Substitutions in a minibinder against a Lon proteolytic domain

The target was a Lon proteolytic domain-containing protein from Eubacteriales.

Target sequence: MIGVYKIETEVVTGSGKFERSGLGNSREAKENTLTAFNYFKANSRSISGSISTKTKDYLLYVQDIQGIGMTPELTLTAFIAMCSGAMGKPPQSQLVVLGSMSLGGTINKVEELANTLQVCFDAGAKKVLLPMASATDIATVPSELFAKFQMAFYQSPEDAVFKALGVE

Starting binder sequence: SLSPEERWIIHQVKIVLKALVLYFFGKTRAEDLTDDELRETIAYARGFIPKWTDEQLTELVRQALALN

Computed backbone of the complex, before any changes:
Amino acid sequence: MIGVYKIETEVVTGSGKFERSGLGNSREAKENTLTAFNYFKANSRSISGSISTKTKDYLLYVQDIQGIGMTPELTLTAFIAMCSGAMGKPPQSQLVVLGSMSLGGTINKVEELANTLQVCFDAGAKKVLLPMASATDIATVPSELFAKFQMAFYQSPEDAVFKALGVE
Amino acid sequence: SLSPEERWIIHQVKIVLKALVLYFFGKTRAEDLTDDELRETIAYARGFIPKWTDEQLTELVRQALALN
């Protein structure tokens, strides 16, 4: 089951609180968004020295664009959204970021790449960020679908942040 | 000459080839590829552009690795 999610983060002056909404009853989605926040706290300085995790509260909002239910593959996207909110730099429009992230920042390739890209296109995506490990699976994508996207590849969560936000 | 759609597809193939070479071979310059690595990369590229010659696909790989 493949779903598309929109994740927004609001950052306000506070004491380091992390609040989430839009996750429904998904324990795995709650765990994955908490994993993202923990990774963000541990690694935010490598993104920008101006990011504070102790004097700001982070409010994460998740919306299931396709309405097919919550799935657990939110960790990387949540991390990017937190960086976006903390830096005040929005992601590129019509962008989807694919791949999954473990607690330690390990990036896993996209499952069922062709089907996933079709779902993303149907949801309005025109740009896609893919794990470098997924490059070998591009051959499985129909040519007419392949041609509809502007593609880029990333090798780490930090690299994905920089590419999603259009920063170097 | 190539249509706008064909030029776009070629551009996308270059992006894929650059990522593939970097991820699997750890290289960013075409002159650093071994003959076997180049042959594998060309074989992969042929899956997208089956009618091109090895010389055209080799040049495509060079162009891909020259992208920013």

Every structure and every verdict here came from computation rather than measurement.

Following L to A at position 20 and F to V at position 48, predicted binding to the target was reduced. In the starting binder, L20 on helix 1 only grazed target A135, while F48 on helix 2 rested against target I138 and A139. The variant could not be placed reliably, perhaps because valine was too short to cover that nonpolar patch. The starting design remained the incumbent.

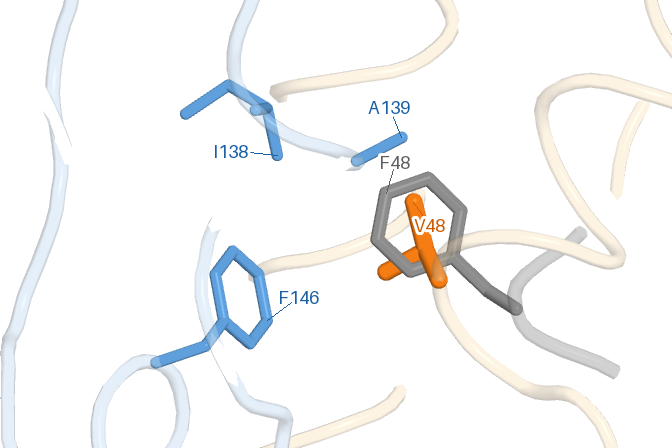
F to V at binder position 48, with the old side chain gray, the new one orange, and target I138, A139 and F146 blue. Each close-up shows one of several predicted models, with close polar atoms joined by dashes; the discussion ignores those that don't recur across predictions.

The short version for Q to K at position 12 with F to L at position 48: likely worse binding. Binder Q12, on helix 1, had lain against target F146 and M151 and hydrogen bonded to the backbone of target F149. Lysine replaced its neutral amide with a charge, and leucine removed the ring beside target I138 and A139. No dependable complex emerged to show which mattered more.

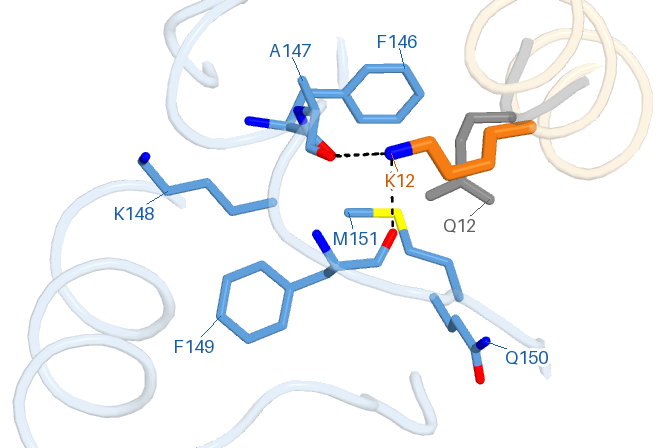
Q to K at binder position 12, beside target F146 through M151.

Binding was evaluated for I to Y at position 9 with L to Y at position 20, which helped predicted binding. On helix 1, binder I9 had touched target A147, whereas Y9 met target F146, plausibly a favorable aromatic pairing. Binder Y20 only brushed target A135 and T136. Binder Q12 moved its hydrogen bond from the backbone of target F149 to that of M151, and binder Y44 gained one to the target T136 backbone, although some packing against target A147 and M151 was lost. Neither new tyrosine could be credited alone, and both were carried forward in the new incumbent.

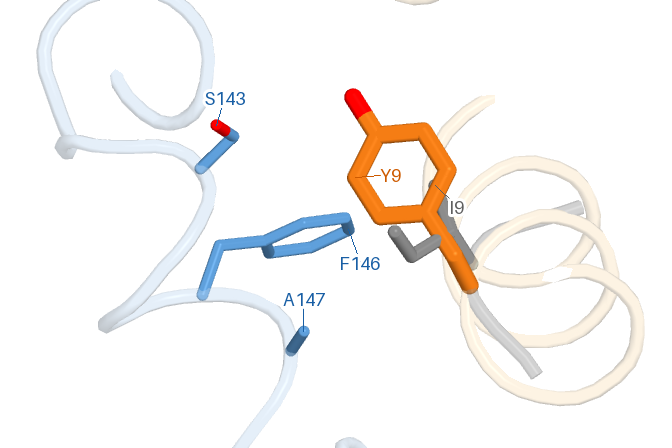
I to Y at binder position 9, near target S143, F146 and A147.

Against the incumbent, Y to M at position 23 with Y to W at position 44 was predicted to make a much poorer binder. Binder Y23, on helix 1, had covered target M132 and A133. Binder Y44, on helix 2, had sat against target T136 and A139 while hydrogen bonding to the backbone of A135 and T136. The variant's placement was uncertain, but tryptophan, bulkier and lacking a hydroxyl, probably could not reproduce those bonds.

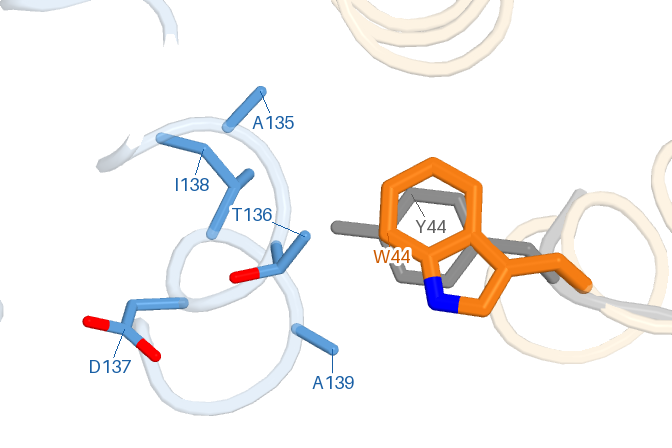
Y to W at binder position 44, with target A135 through A139.

If Y to Q at position 9 and F to L at position 48 were made, binding would be expected to suffer badly. These substitutions removed two binder rings, Y9 against target F146 and F48 against target I138, A139 and F146. No convincing bound arrangement was found, possibly because a polar amide and a smaller aliphatic side chain left that hydrophobic surface poorly covered.

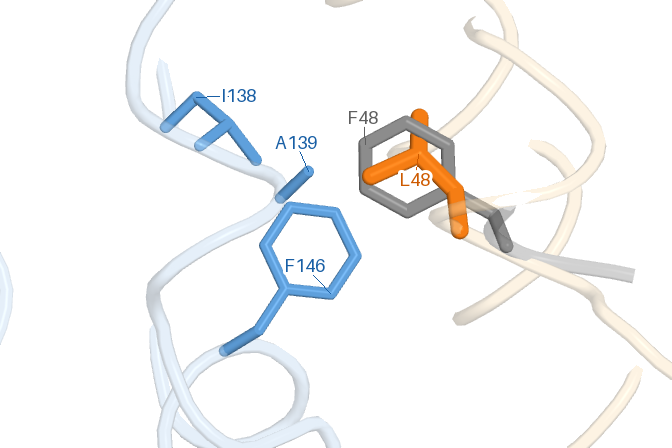
F to L at binder position 48, alongside target I138, A139 and F146.

Following Q to N at position 12 and I to W at position 15, modelled binding was sharply reduced. Asparagine, one carbon shorter than glutamine, may have been unable to reach the target M151 backbone. On helix 1, binder I15 had leaned on target F153, where tryptophan may have been too large. Both ideas stayed conjectural, since the complex was too uncertain to inspect.

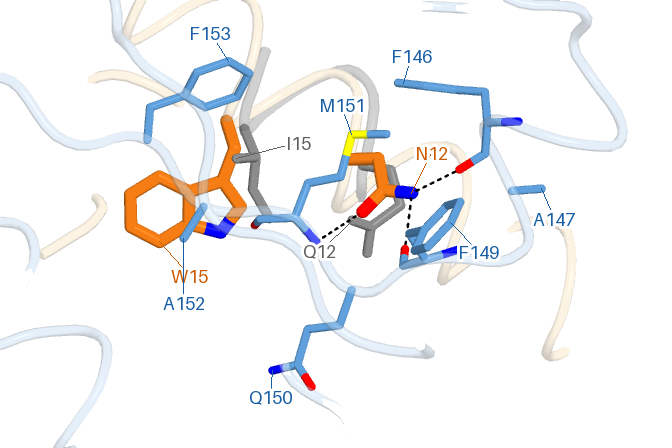
Q to N at binder position 12 and I to W at position 15, with target residues including F146, M151 and F153.

The short version for V to Y at position 16 with F to Y at position 48: far worse predicted binding. Binder V16, on helix 1, had nestled among target I138, F146 and F153, a space that probably had little room for a tyrosine. At binder position 48, the added hydroxyl may have faced nonpolar surface without a partner. The variant gave no trustworthy structure on which to check either explanation.

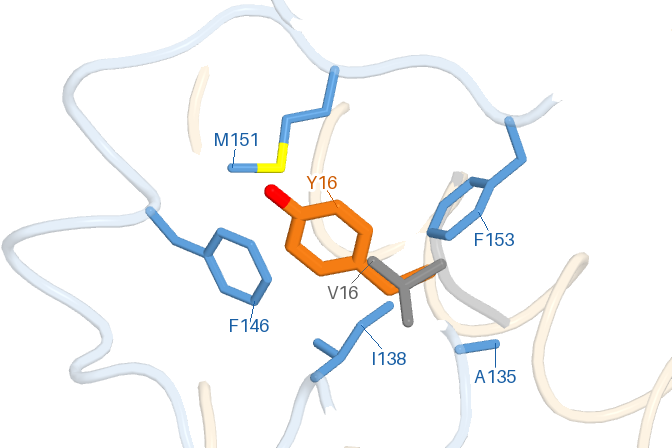
V to Y at binder position 16, among target A135, I138, F146, M151 and F153.

Binding was evaluated for V to F at position 13 with A to V at position 19, which hurt predicted binding severely. Both were small residues on binder helix 1, V13 touching target F146 and A19 touching target F153. Enlarging them may have held the helix away from those rings, and valine also favors a helix less than alanine does. The binder could not be positioned with any assurance.

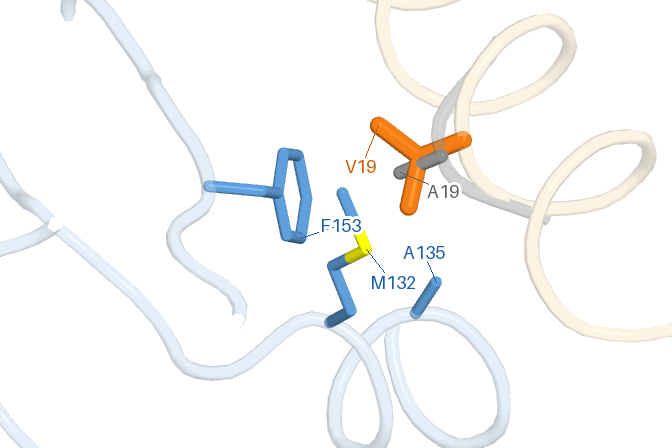
A to V at binder position 19, near target M132, A135 and F153.

Against the incumbent, W to H at position 8 with Y to M at position 23 was predicted to leave a far poorer binder. On helix 1, binder W8 had hydrogen bonded to the target A147 backbone and lain against target Q150. Histidine bonded to the backbone of target A147 and F149 but gave up the Q150 packing, while binder M23 still reached target M132 and A133. Binder Q12 gained contacts, and binder Y44 lost its bond to target T136. The contacts did not clearly explain so large a drop, though the loss of broad aromatic surface may have contributed.

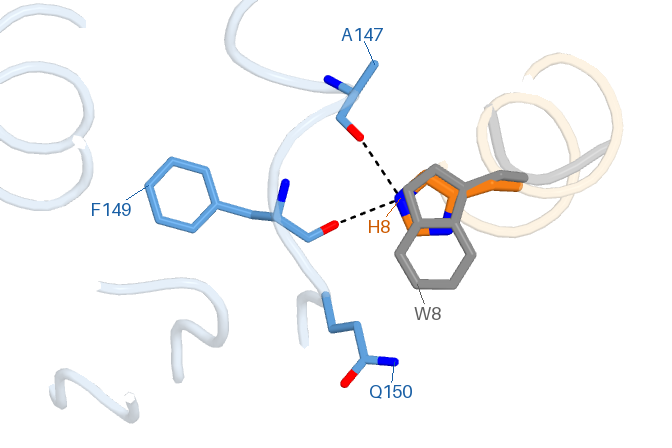
W to H at binder position 8, beside target A147, F149 and Q150.

If Y to L at position 9 and Y to T at position 23 were made, binding would, by prediction, be heavily compromised. Binder Y9 had met target F146, and binder Y23 had met target M132 and A133. The variant had no reliable binding mode. Threonine was perhaps too short and polar for the methionine and alanine, and leucine may have been a poor stand-in for the other ring.

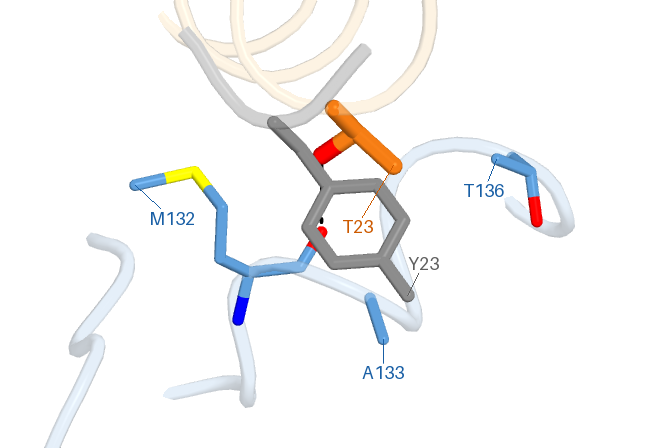
Y to T at binder position 23, with target M132, A133 and T136.

Following Y to F at position 23 and F to K at position 24, predicted binding was greatly enhanced. Binder F23 kept the contacts with target M132 and A133 and added target T136. Next to it on helix 1, binder K24 lay against target T136 as phenylalanine had, and binder Y44 gained a hydrogen bond to the target I138 backbone. Lysine may have suited this spot by offering a nonpolar stem to the threonine and a charged tip to water, but this variant alone did not separate the two substitutions. Both were carried forward in the new incumbent.

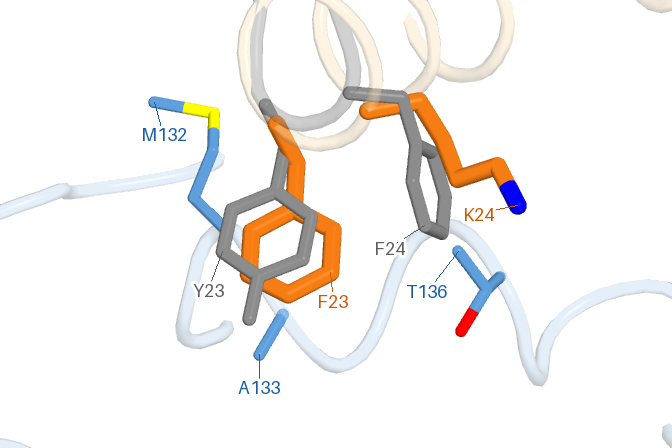
Y to F at binder position 23 and F to K at position 24, next to target M132, A133 and T136.

The short version for W to Y at position 8 with Y to V at position 44: much worse computed binding. Binder Y44 had hydrogen bonded to the backbone of target A135, T136, I138 and A139, whereas valine made no lasting contact. Binder Y8 bonded to the target F149 backbone instead of A147 and no longer covered target Q150, and binder Q12 lost its bond to target M151. New packing by binder Y9 and Y20 evidently did not compensate, and the missing Y44 bonds seemed a likely major cost.

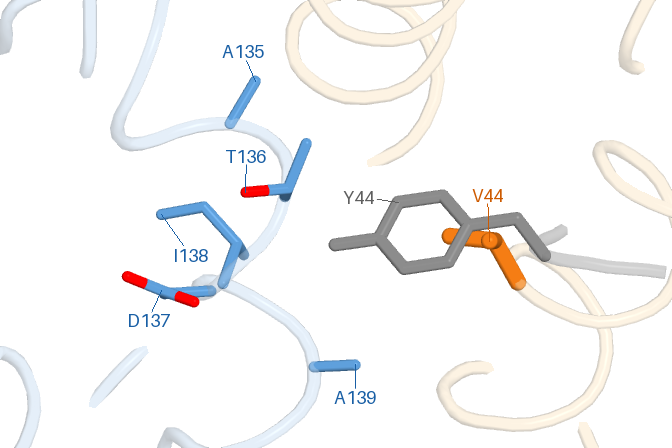
Y to V at binder position 44, alongside target A135 through A139.

Binding was evaluated for Q to K at position 12 with F to S at position 23, which greatly hurt modelled binding. Binder K12 stayed against target F146 and bonded to the backbone of target F146, A147 and F149 in place of M151. Serine only skimmed target M132, A133 and T136, presumably being too small to replace the ring. Binder W8 also lost its bond to target A147, while binder K24 and F48 came away from target T136 and A139, respectively.

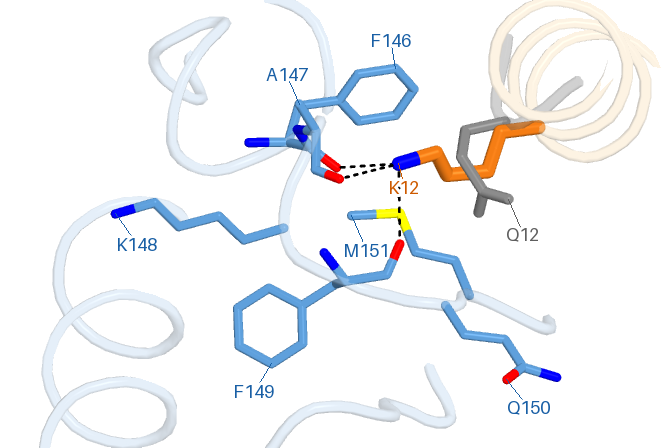
Q to K at binder position 12, with target residues including F146, A147, F149 and M151.

Against the incumbent, I to M at position 15 with F to L at position 48 was predicted to give a poorer binder. Flexible methionine made only glancing contact with target F153, where isoleucine had packed. Binder L48 still touched target I138 and A139, and binder Q12 shifted its bond from the target M151 backbone to F149. Looser packing at either substituted site could have accounted for the decline.

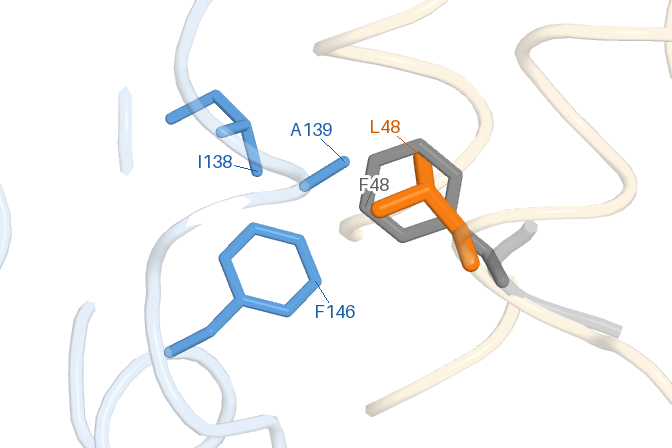
F to L at binder position 48, near target I138, A139 and F146.

If I to V at position 15 and F to Y at position 23 were made, binding would be expected to stay about the same. Binder V15 kept the contact with target F153, and binder Y23 kept those with target M132, A133 and T136. Unless the two effects cancelled, the hydroxyl at position 23 mattered little, which hinted that binder K24 had contributed much of the earlier gain. The incumbent was retained.

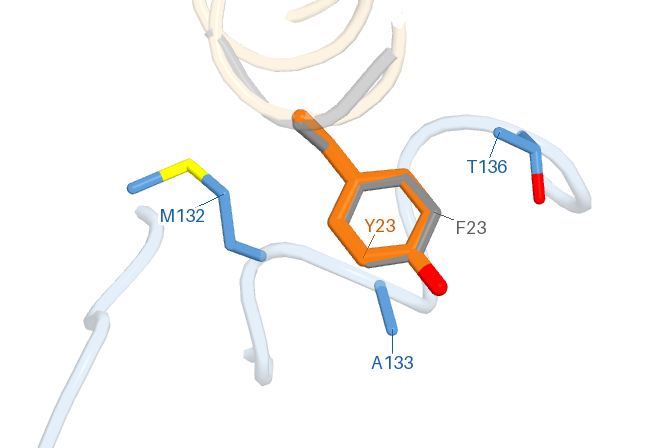
F to Y at binder position 23, beside target M132, A133 and T136.

Following Q to K at position 12 and I to E at position 15, predicted binding was strongly reduced. Binder K12 again traded the target M151 bond for backbone bonds to target F146, A147 and F149, and binder W8 again lost its bond to A147, suggesting that the two competed. Binder E15 scarcely reached target F153, whose nonpolar ring was probably a poor partner for a carboxylate.

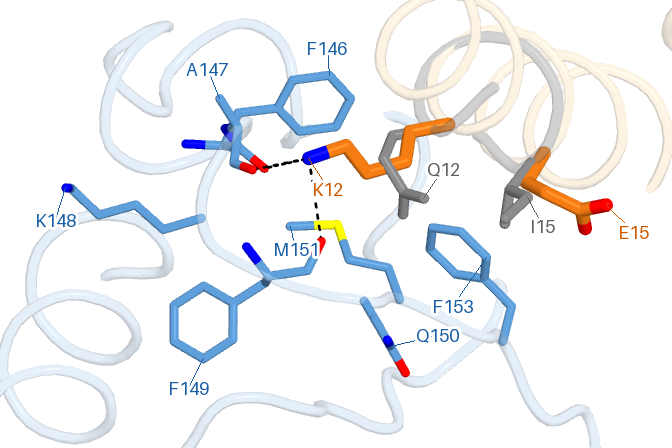
Q to K at binder position 12 and I to E at position 15, with target F146 through M151 and F153.

The short version for K to E at position 24 with Y to I at position 44: far worse predicted binding. Binder E24 still rested on target T136, but I44 had no stable contact with the target, so the tyrosine's packing and backbone bonds were gone. Binder Y9 picked up target A147 as binder W8 lost its bond there. Losing Y44 seemed the likelier cause, although the charge reversal could not be excluded.

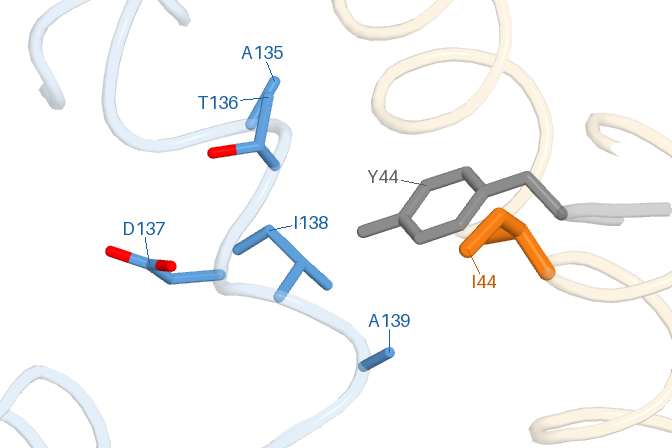
Y to I at binder position 44, near target A135 through A139.

The best design overall carried I to Y at position 9, L to Y at position 20, Y to F at position 23 and F to K at position 24. It was predicted to bind far better than the starting design, and its interface was modelled with confidence.

Final binder sequence: SLSPEERWYIHQVKIVLKAYVLFKFGKTRAEDLTDDELRETIAYARGFIPKWTDEQLTELVRQALALN

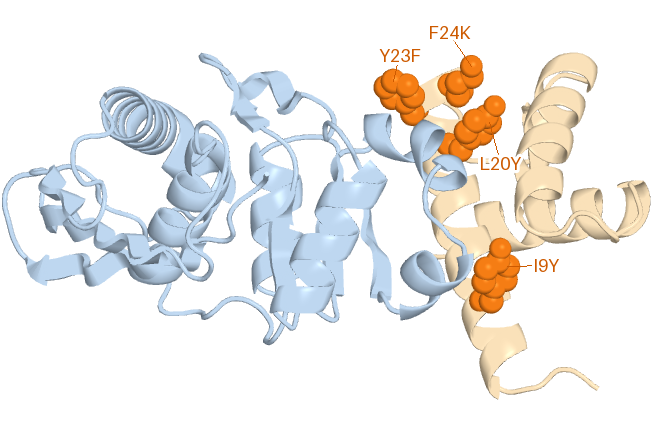
The whole final complex, with the target pale blue, the binder pale orange, and side chains that differ from the start as orange spheres.

The predictions favored a binder that laid helix 1 across the target's hydrophobic I138, F146 and F153, though substitutions always came in pairs, so each preference was an inference. Compact nonpolar side chains suited the middle of that helix: binder V13, V16 and A19, with isoleucine or valine at 15. At one end, the favored binder had W8 against target A147 and Q150, Y9 against target S143 and F146, and a neutral Q12 reaching the target M151 backbone. At the other, it had phenylalanine or tyrosine at 23 over target M132 and A133, with L22 against target M132, and Y20 and K24 against target T136.

On binder helix 2, the predictions favored tyrosine at 44, hydrogen bonding to the target backbone between A135 and A139, and phenylalanine at 48 over target I138 and A139. They disfavored variants that replaced binder W8, Q12, Y44 or F48, added bulk at 13, 15, 16 or 19, put a charge at 12 or 15, or removed the aromatic ring at 9 or 23.